# Reading a minibinder interface with a RelE/ParE family toxin

The target is a bacterial type II toxin-antitoxin system toxin of the RelE/ParE family: MDFEIEKKELIELYTTGKSKRLPPGIAYKFVDRIERIKASKTIDDLRNPPSMNFEKMQGHDNTFSIRLNQQYRLIFIVEFADKEMKTGKVYVKEIWDHGKKY

The starting design is a helical minibinder of 86 residues: SEEEKRRLVYEAMYYAVEFVRKGFITPQQFFKIFDLVEALEEKNASLETLKKVREKIVSAFNGGKKISDEEFKELISFLKELLKQQ

Computed backbone of the complex, before any changes:
Amino acid sequence: MDFEIEKKELIELYTTGKSKRLPPGIAYKFVDRIERIKASKTIDDLRNPPSMNFEKMQGHDNTFSIRLNQQYRLIFIVEFADKEMKTGKVYVKEIWDHGKKY
Amino acid sequence: SEEEKRRLVYEAMYYAVEFVRKGFITPQQFFKIFDLVEALEEKNASLETLKKVREKIVSAFNGGKKISDEEFKELISFLKELLKQQ
């Protein structure tokens, strides 16, 4: 699926593997999740592997999360292109740690 | 130490990230490697095991070119065997 990373710090993390605020161990997990989004054909492809703990966020329109590790989750929005809400453009928003935004 | 274990995994996976971006491995090949290494971490693999993981991954990518099917199969077999020993 097509994607866009909104925050400059996350663009830098994706392209260089470096972050001023996030642990180095998060970088390769973030890149892995972006590569899985890029390789996906539909949103349902992100349900695998189950360890990613793909979830729709309640109370937020078309907002989803996947686990980076036990502490961090990747938050993204999907602008769906079809009536069945299976495919569209992914907007990578932020990384969360127990309500902290990165 | 747990910090040293995390460093070894980071170093190994950083090579794999660089290689998928360069097209030296496919995304599907990268996902297989990632899943096996993550499984080893979740099983609390020893420092010695993680040293072997880093060495094998670095060696597989040391040529700086696209991995052959044979080289990839060997890498996967190696990681699977380490996982069985956990």

The site centres on a helical stretch of the target from Pro24 to Ala39, with Tyr14, Thr15 and the loop residue Gly17 nearby. The binder faces it with its first two helices, and all mutations are in the binder. Every structure here is modelled, so read each effect on binding as a prediction, not a measurement.

## Tyrosine 14 to phenylalanine and phenylalanine 30 to tyrosine

True or false: relative to the starting design, these mutations are predicted to favor binding.

Result: True, and strongly. This mutant becomes the best design so far.

On the binder's first helix, Tyr14 only grazes the target's Thr16, whereas Phe14 packs against Thr16 and Gly17. On the second helix, Tyr30 keeps the old ring's contact with the target's Asp32 and adds a hydrogen bond to it. Binder Val17 also gains contact with the target's Glu35. Removing one hydroxyl may let a ring settle closer, while adding another gives a carboxylate a partner, but neither mutation can be credited separately.

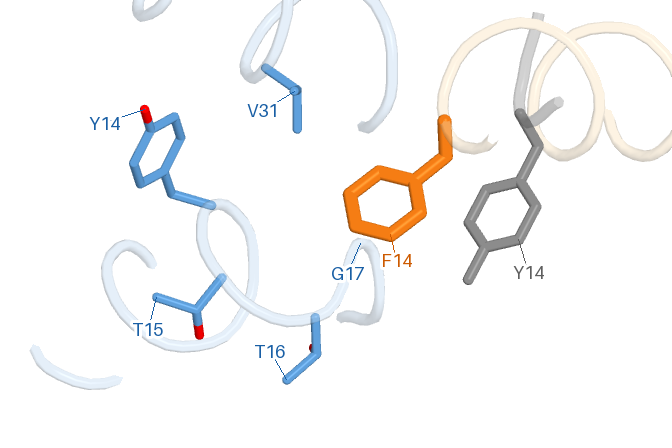
Tyrosine 14 to phenylalanine, with the old side chain in gray, the new one in orange, and target residues including Thr16 and Gly17 in blue. These views use one predicted model apiece and draw its polar contacts as dashes; the text counts only contacts that most of the models share.

## Tyrosine 10 to valine

Would this mutant be expected to bind less well than the best design so far?

Result: No, it is predicted to bind better, and the mutation is kept.

Tyr10, on the binder's first helix, lies against the target's Gly17 and hydrogen bonds to its backbone. Val10 packs on the target's Tyr28 instead. Binder Phe14 leaves Thr16 and gains the target's Ala27, Tyr28 and Val31, while binder Arg21 loses its hydrogen bond to the target's Thr15 backbone. The smaller residue seems to let Phe14 reach a hydrophobic patch worth more than the lost hydrogen bonds.

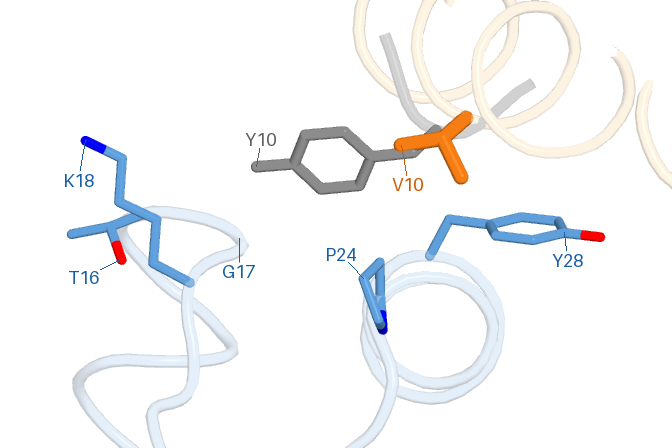
Tyrosine 10 to valine, near the target's Gly17, Pro24 and Tyr28.

## Alanine 60 to glycine

With this mutation, is predicted binding tightened or loosened?

Result: Seemingly neither, and Ala60 stays.

This position is on the binder's third helix, where neither residue makes lasting contact with the target. Glycine generally weakens helices, but no such cost shows here.

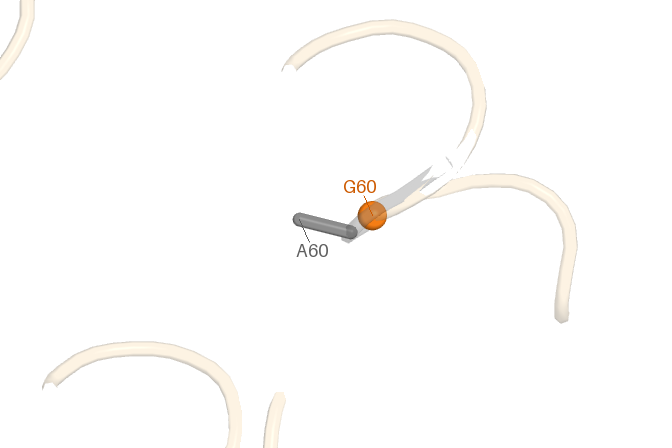
Alanine 60 to glycine, with no target residue close enough to draw.

## Phenylalanine 14 to isoleucine and arginine 21 to methionine

Is this mutant predicted to improve on the best design so far?

Result: No, it is a large step backward, and both mutations are dropped.

Binder Phe14 had covered the target's Gly17, Ala27, Tyr28 and Val31. Binder Arg21 had hydrogen bonded to the backbone of the target's Tyr14 and formed a salt bridge with Glu35. The mutant cannot be placed reliably on the target, so its contacts are unknown. Losing the ring, the charge or both could be responsible.

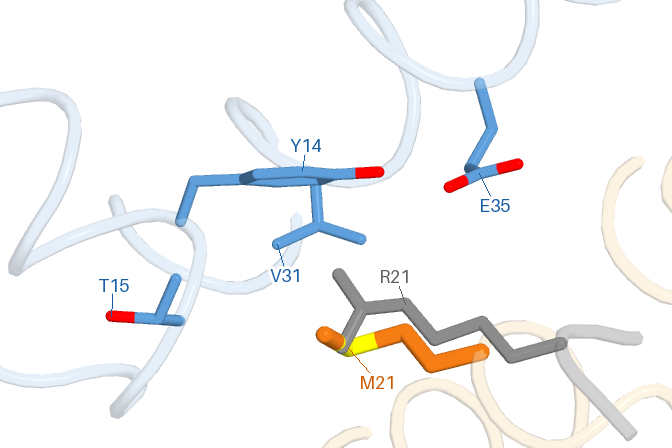
Arginine 21 to methionine, near the target's Tyr14, Thr15, Val31 and Glu35.

## Valine 10 to methionine and glutamate 38 to proline

True or false: relative to the best design so far, these mutations would favor binding in the model.

Result: False; they are predicted to disfavor it strongly, and neither is kept.

Binder Met10 retains the target's Tyr28 and also reaches Pro24. On the second helix, however, Glu38 had formed salt bridges with the target's Lys29 and Arg33, whereas Pro38 merely brushes Tyr28. Binder Asp35 loses its salt bridge to Arg36, and binder Val17 and Phe31 lose the target's Glu35. Proline removes a charge and may distort the helix, making it the likelier cause, though it is not tested alone.

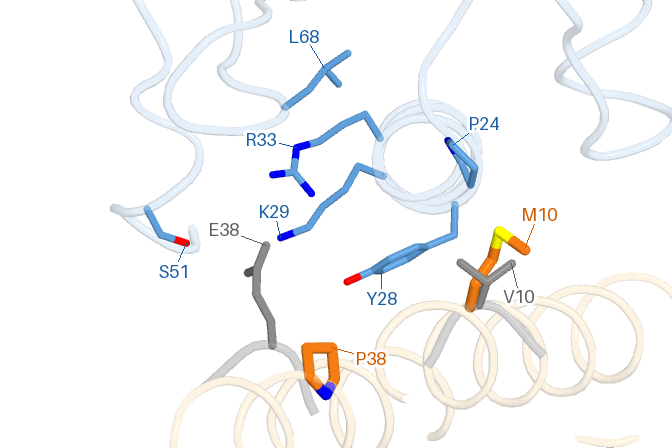
Valine 10 to methionine and glutamate 38 to proline, near the target's Pro24, Tyr28, Lys29 and Arg33.

## Arginine 21 to phenylalanine and phenylalanine 34 to histidine

Would this mutant be expected to bind less well than the best design so far?

Result: Yes, far less well in the prediction, so it is set aside.

Phe34, on the binder's second helix, had rested against the target's Tyr28, Lys29 and Asp32. Histidine is smaller and more polar, and phenylalanine at 21 cannot reproduce arginine's hydrogen bond or salt bridge. No dependable binding arrangement emerges, and the two effects cannot be separated.

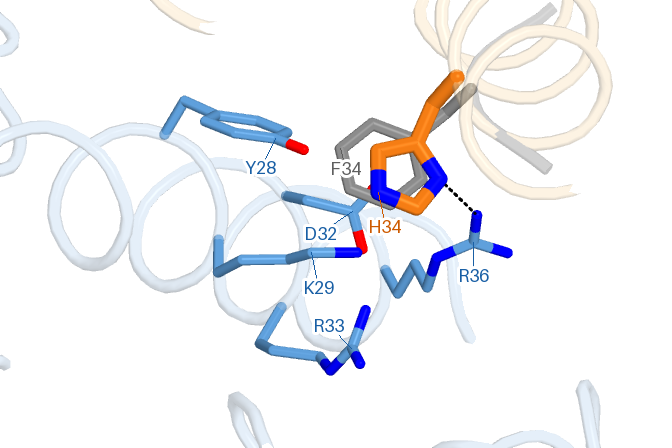
Phenylalanine 34 to histidine, near the target's Tyr28, Lys29 and Asp32.

## Aspartate 35 to asparagine

Does this mutation tighten or loosen modelled binding?

Result: It loosens it, by the look of it, and Asp35 stays.

On the binder's second helix, Asp35 forms a salt bridge with the target's Arg36. Asn35 has nearly the same shape and still hydrogen bonds to that arginine, but it is neutral. The comparison suggests that the charge itself matters.

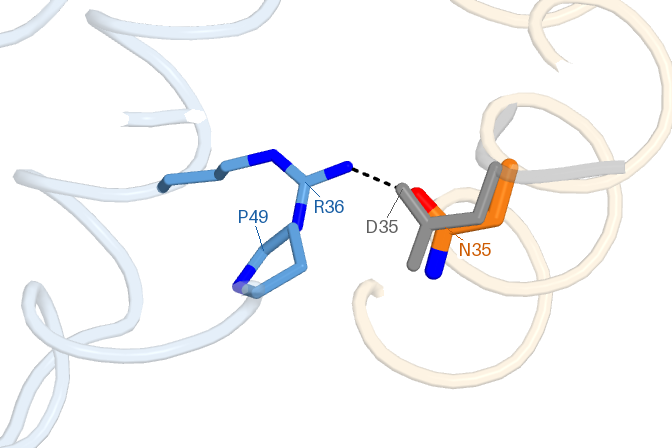
Aspartate 35 to asparagine, near the target's Arg36 and Pro49.

## Proline 27 to leucine and phenylalanine 34 to arginine

Does the prediction make this mutant an improvement on the best design so far?

Result: No, it falls far behind and is discarded.

Pro27, on the binder's second helix, had packed on the target's Ala39. At binder position 34, a flexible cation replaces a hydrophobic ring near the target's positive Lys29, Arg33 and Arg36. Repulsion is plausible, but the mutant's position on the target is uncertain, and Leu27 may share the blame.

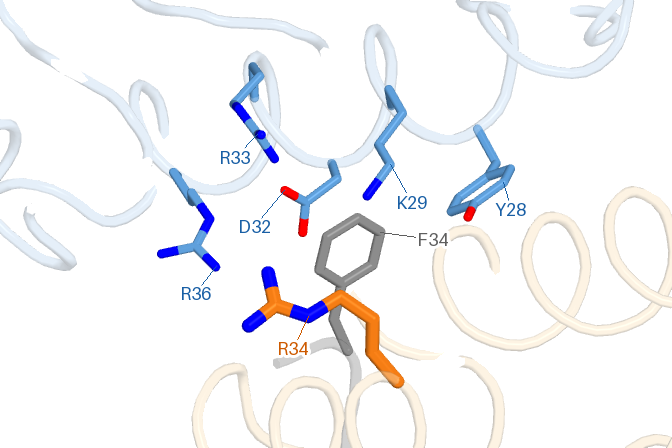
Phenylalanine 34 to arginine, near the target's Tyr28, Lys29, Asp32, Arg33 and Arg36.

## Aspartate 35 to serine

True or false: compared with the best design so far, this mutation is expected to favor binding.

Result: False; it strongly disfavors predicted binding and is not kept.

Binder Ser35 hardly reaches the target's Arg36. Asparagine gives up the charge but keeps a hydrogen bond, while the shorter serine gives up both, which may explain the larger loss.

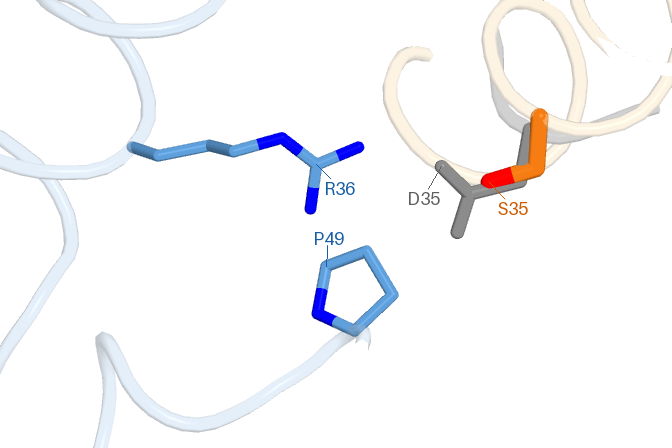
Aspartate 35 to serine, near the target's Arg36 and Pro49.

## Arginine 6 to tryptophan and valine 17 to alanine

Would this mutant bind less well in the model than the best design so far?

Result: Yes, predicted binding is much weaker, and both mutations are dropped.

Both lie on the binder's first helix. Arg6 touches the target's Gly25, and Trp6 spreads onto Pro24 and Tyr28 as well. Ala17 keeps the target's Glu35 but loses Val31. The binder shifts: its Met13 gains the target's Val31 and Asp32, and its Tyr30 gains Glu35. Yet binder Phe14 leaves Ala27 and Tyr28, and binder Arg21 loses its backbone hydrogen bond. The new contacts apparently fail to repay those displaced, whichever mutation drives the shift.

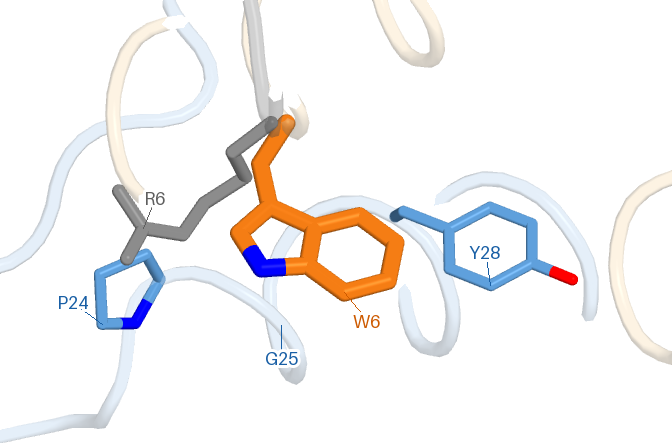
Arginine 6 to tryptophan, with the old binder laid onto the new pose, near the target's Pro24, Gly25 and Tyr28.

## Arginine 21 to methionine

With this mutation alone, is predicted binding tightened or loosened?

Result: Greatly loosened, it appears, so Arg21 stays.

The model finds no convincing placement for the binder. Methionine is long and flexible like arginine, but it cannot donate a hydrogen bond to the target's Tyr14 backbone or pair with Glu35. These polar links probably anchor the first helix, and their loss could be enough to explain both earlier double mutants that replace Arg21.

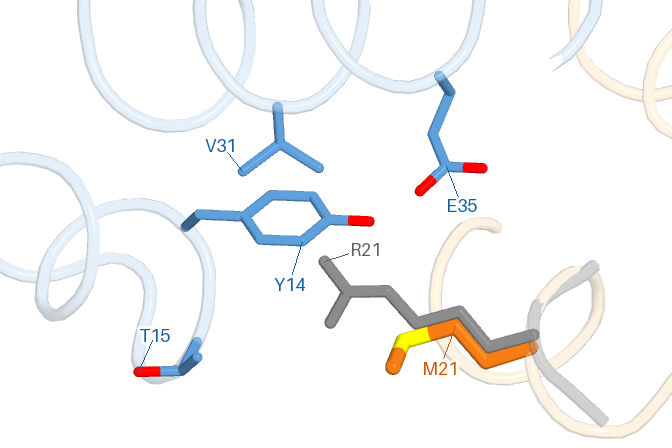
Arginine 21 to methionine, near the target's Tyr14 and Glu35.

## Valine 17 to proline

Is this mutant expected to be an improvement on the best design so far?

Result: No, it is a major predicted setback and is not carried forward.

Binder Pro17 still touches the target's Val31 but loses Glu35. Binder Phe14 also lets go of the target's Ala27, Tyr28 and Val31, despite a new salt bridge between binder Glu42 and the target's Arg67. Proline lacks the backbone NH that a helix relies on, so it may bend the first helix and dislodge the nearby ring.

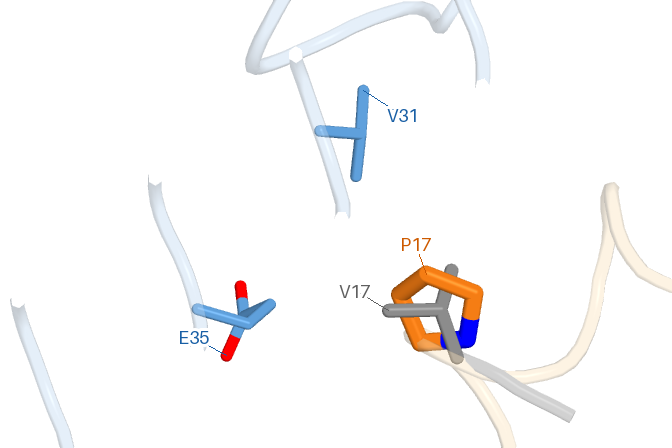
Valine 17 to proline, near the target's Val31 and Glu35.

## Phenylalanine 31 to leucine

True or false: this mutation is predicted to favor binding over the best design so far.

Result: False; it is predicted to disfavor binding heavily, and Phe31 stays.

From the binder's second helix, Phe31 packs against the target's Glu35, Arg36 and Ala39. Charged side chains have hydrocarbon stems on which a flat ring can lie. With leucine, no trustworthy complex is modelled, suggesting that hydrophobicity alone is insufficient.

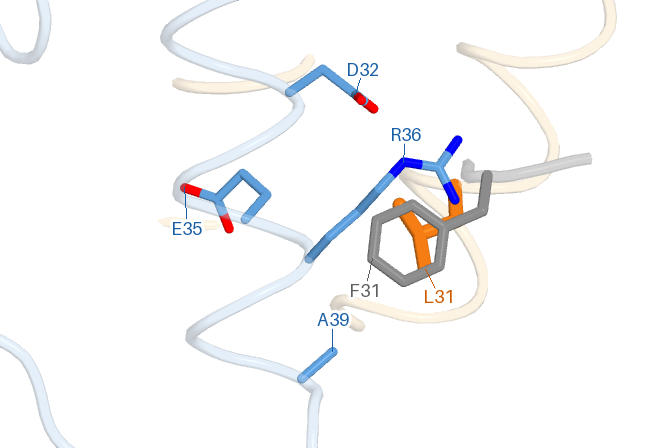
Phenylalanine 31 to leucine, near the target's Glu35, Arg36 and Ala39.

## Phenylalanine 31 to tryptophan

Would this mutant be expected to bind less well than the best design so far?

Result: Yes, much less well by prediction, and it too is discarded.

Tryptophan preserves aromatic character at binder position 31, yet the placement again becomes unreliable. Taken with leucine, this suggests that the surface around the target's Glu35, Arg36 and Ala39 suits phenylalanine's particular size and shape.

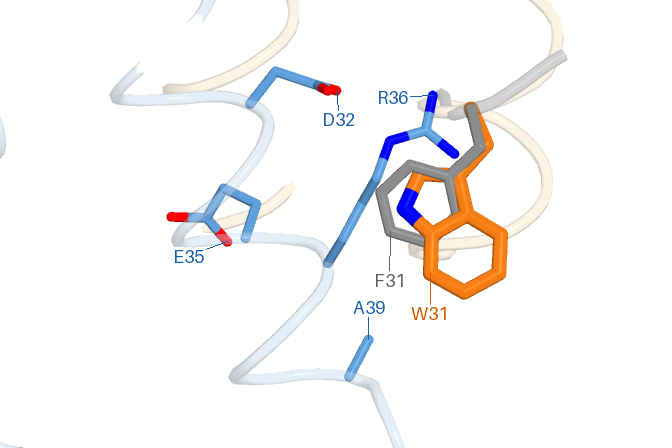
Phenylalanine 31 to tryptophan, near the target's Glu35, Arg36 and Ala39.

## Phenylalanine 14 to isoleucine

On its own, does this mutation tighten or loosen modelled binding?

Result: It appears to loosen it, so Phe14 stays.

Binder Ile14 holds no stable contact with the target, where the ring had spanned Gly17, Ala27, Tyr28 and Val31. The branched side chain probably lacks the reach. The penalty is milder than when Arg21 is replaced as well.

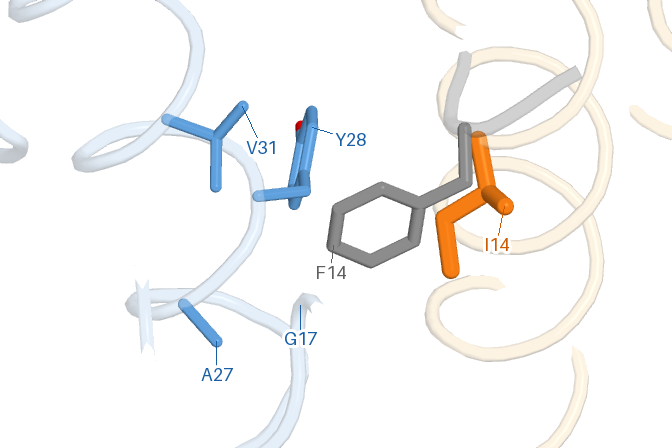
Phenylalanine 14 to isoleucine, near the target's Gly17, Ala27, Tyr28 and Val31.

## Valine 20 to leucine

Is this mutant predicted to improve on the best design so far?

Result: Yes, it is a predicted improvement and becomes the best design so far.

On the binder's first helix, Val20 only skims the target's Glu35, while the longer Leu20 packs against it. Binder Glu42 gains a salt bridge with the target's Arg67, although binder Phe14 loses Val31 and binder Val17 loses Glu35. Leucine's extra reach, and perhaps its greater preference for helices, seem to make the trade worthwhile.

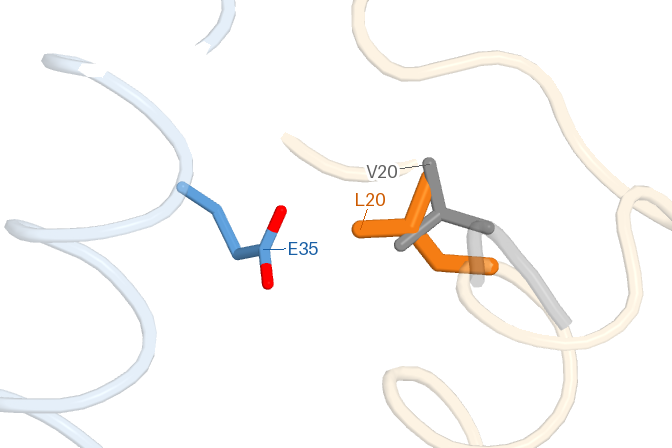
Valine 20 to leucine, beside the target's Glu35.

## Lysine 84 to alanine

True or false: relative to the best design so far, this mutation would favor predicted binding.

Result: False; modelled binding is essentially unaffected, and Lys84 stays.

The position lies on the binder's fourth helix, and neither side chain engages the target consistently, so there is little to gain or lose.

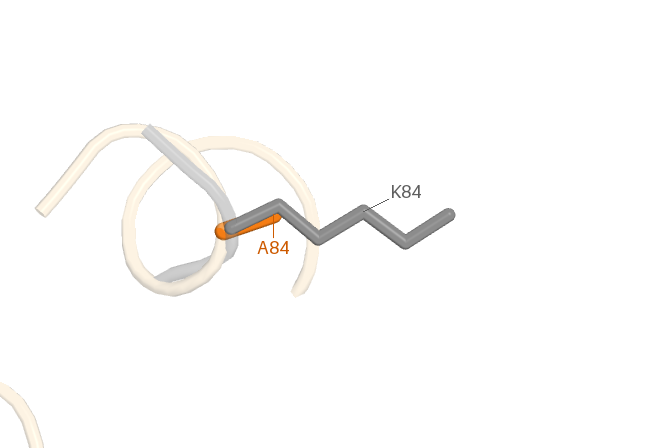
Lysine 84 to alanine, with no target residue near enough to draw.

## The final design

The best design overall carries tyrosine 10 to valine, tyrosine 14 to phenylalanine, valine 20 to leucine and phenylalanine 30 to tyrosine: SEEEKRRLVVEAMFYAVEFLRKGFITPQQYFKIFDLVEALEEKNASLETLKKVREKIVSAFNGGKKISDEEFKELISFLKELLKQQ

Its interface is modelled with confidence, and it is predicted to bind far better than the starting design.

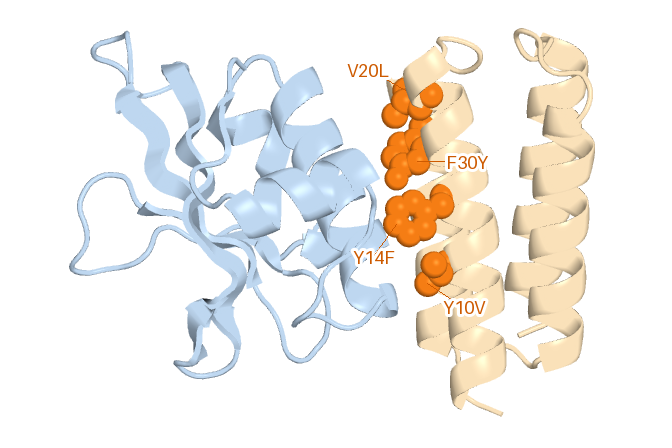
The whole final complex, with the target in pale blue, the binder in pale orange and the side chains that differ from the start as orange spheres.

## What this target wants

The predictions favor hydrophobic packing around the target's Tyr28, supplied by binder Val9, Val10, Met13, Phe14 and Phe34. Position 10 does better with compact valine than with tyrosine, and position 14 with phenylalanine than with isoleucine. Binder Val17 covers the target's Val31, Leu20 reaches Glu35, and Phe31 is preferred over both a smaller and a larger replacement. Binder Tyr30 packs on the target's Asp32, though its earlier hydrogen bond is not seen in the final model.

They also favor complementary charges. Binder Arg21 links the target's Glu35 and Tyr14 backbone, and binder Asp35 pairs with Arg36. Binder Glu38, Glu41 and Glu42 meet the target's Lys29, Arg33 and Arg67, though none is tested alone.

The models argue against neutralizing binder position 21 or 35 and against putting proline within the contacting helices. Less certainly, since the evidence comes from double mutants, they discourage polar replacements for Phe34 and combining more bulk at position 6 with less at 17. The mutations tried away from the interface make little predicted difference.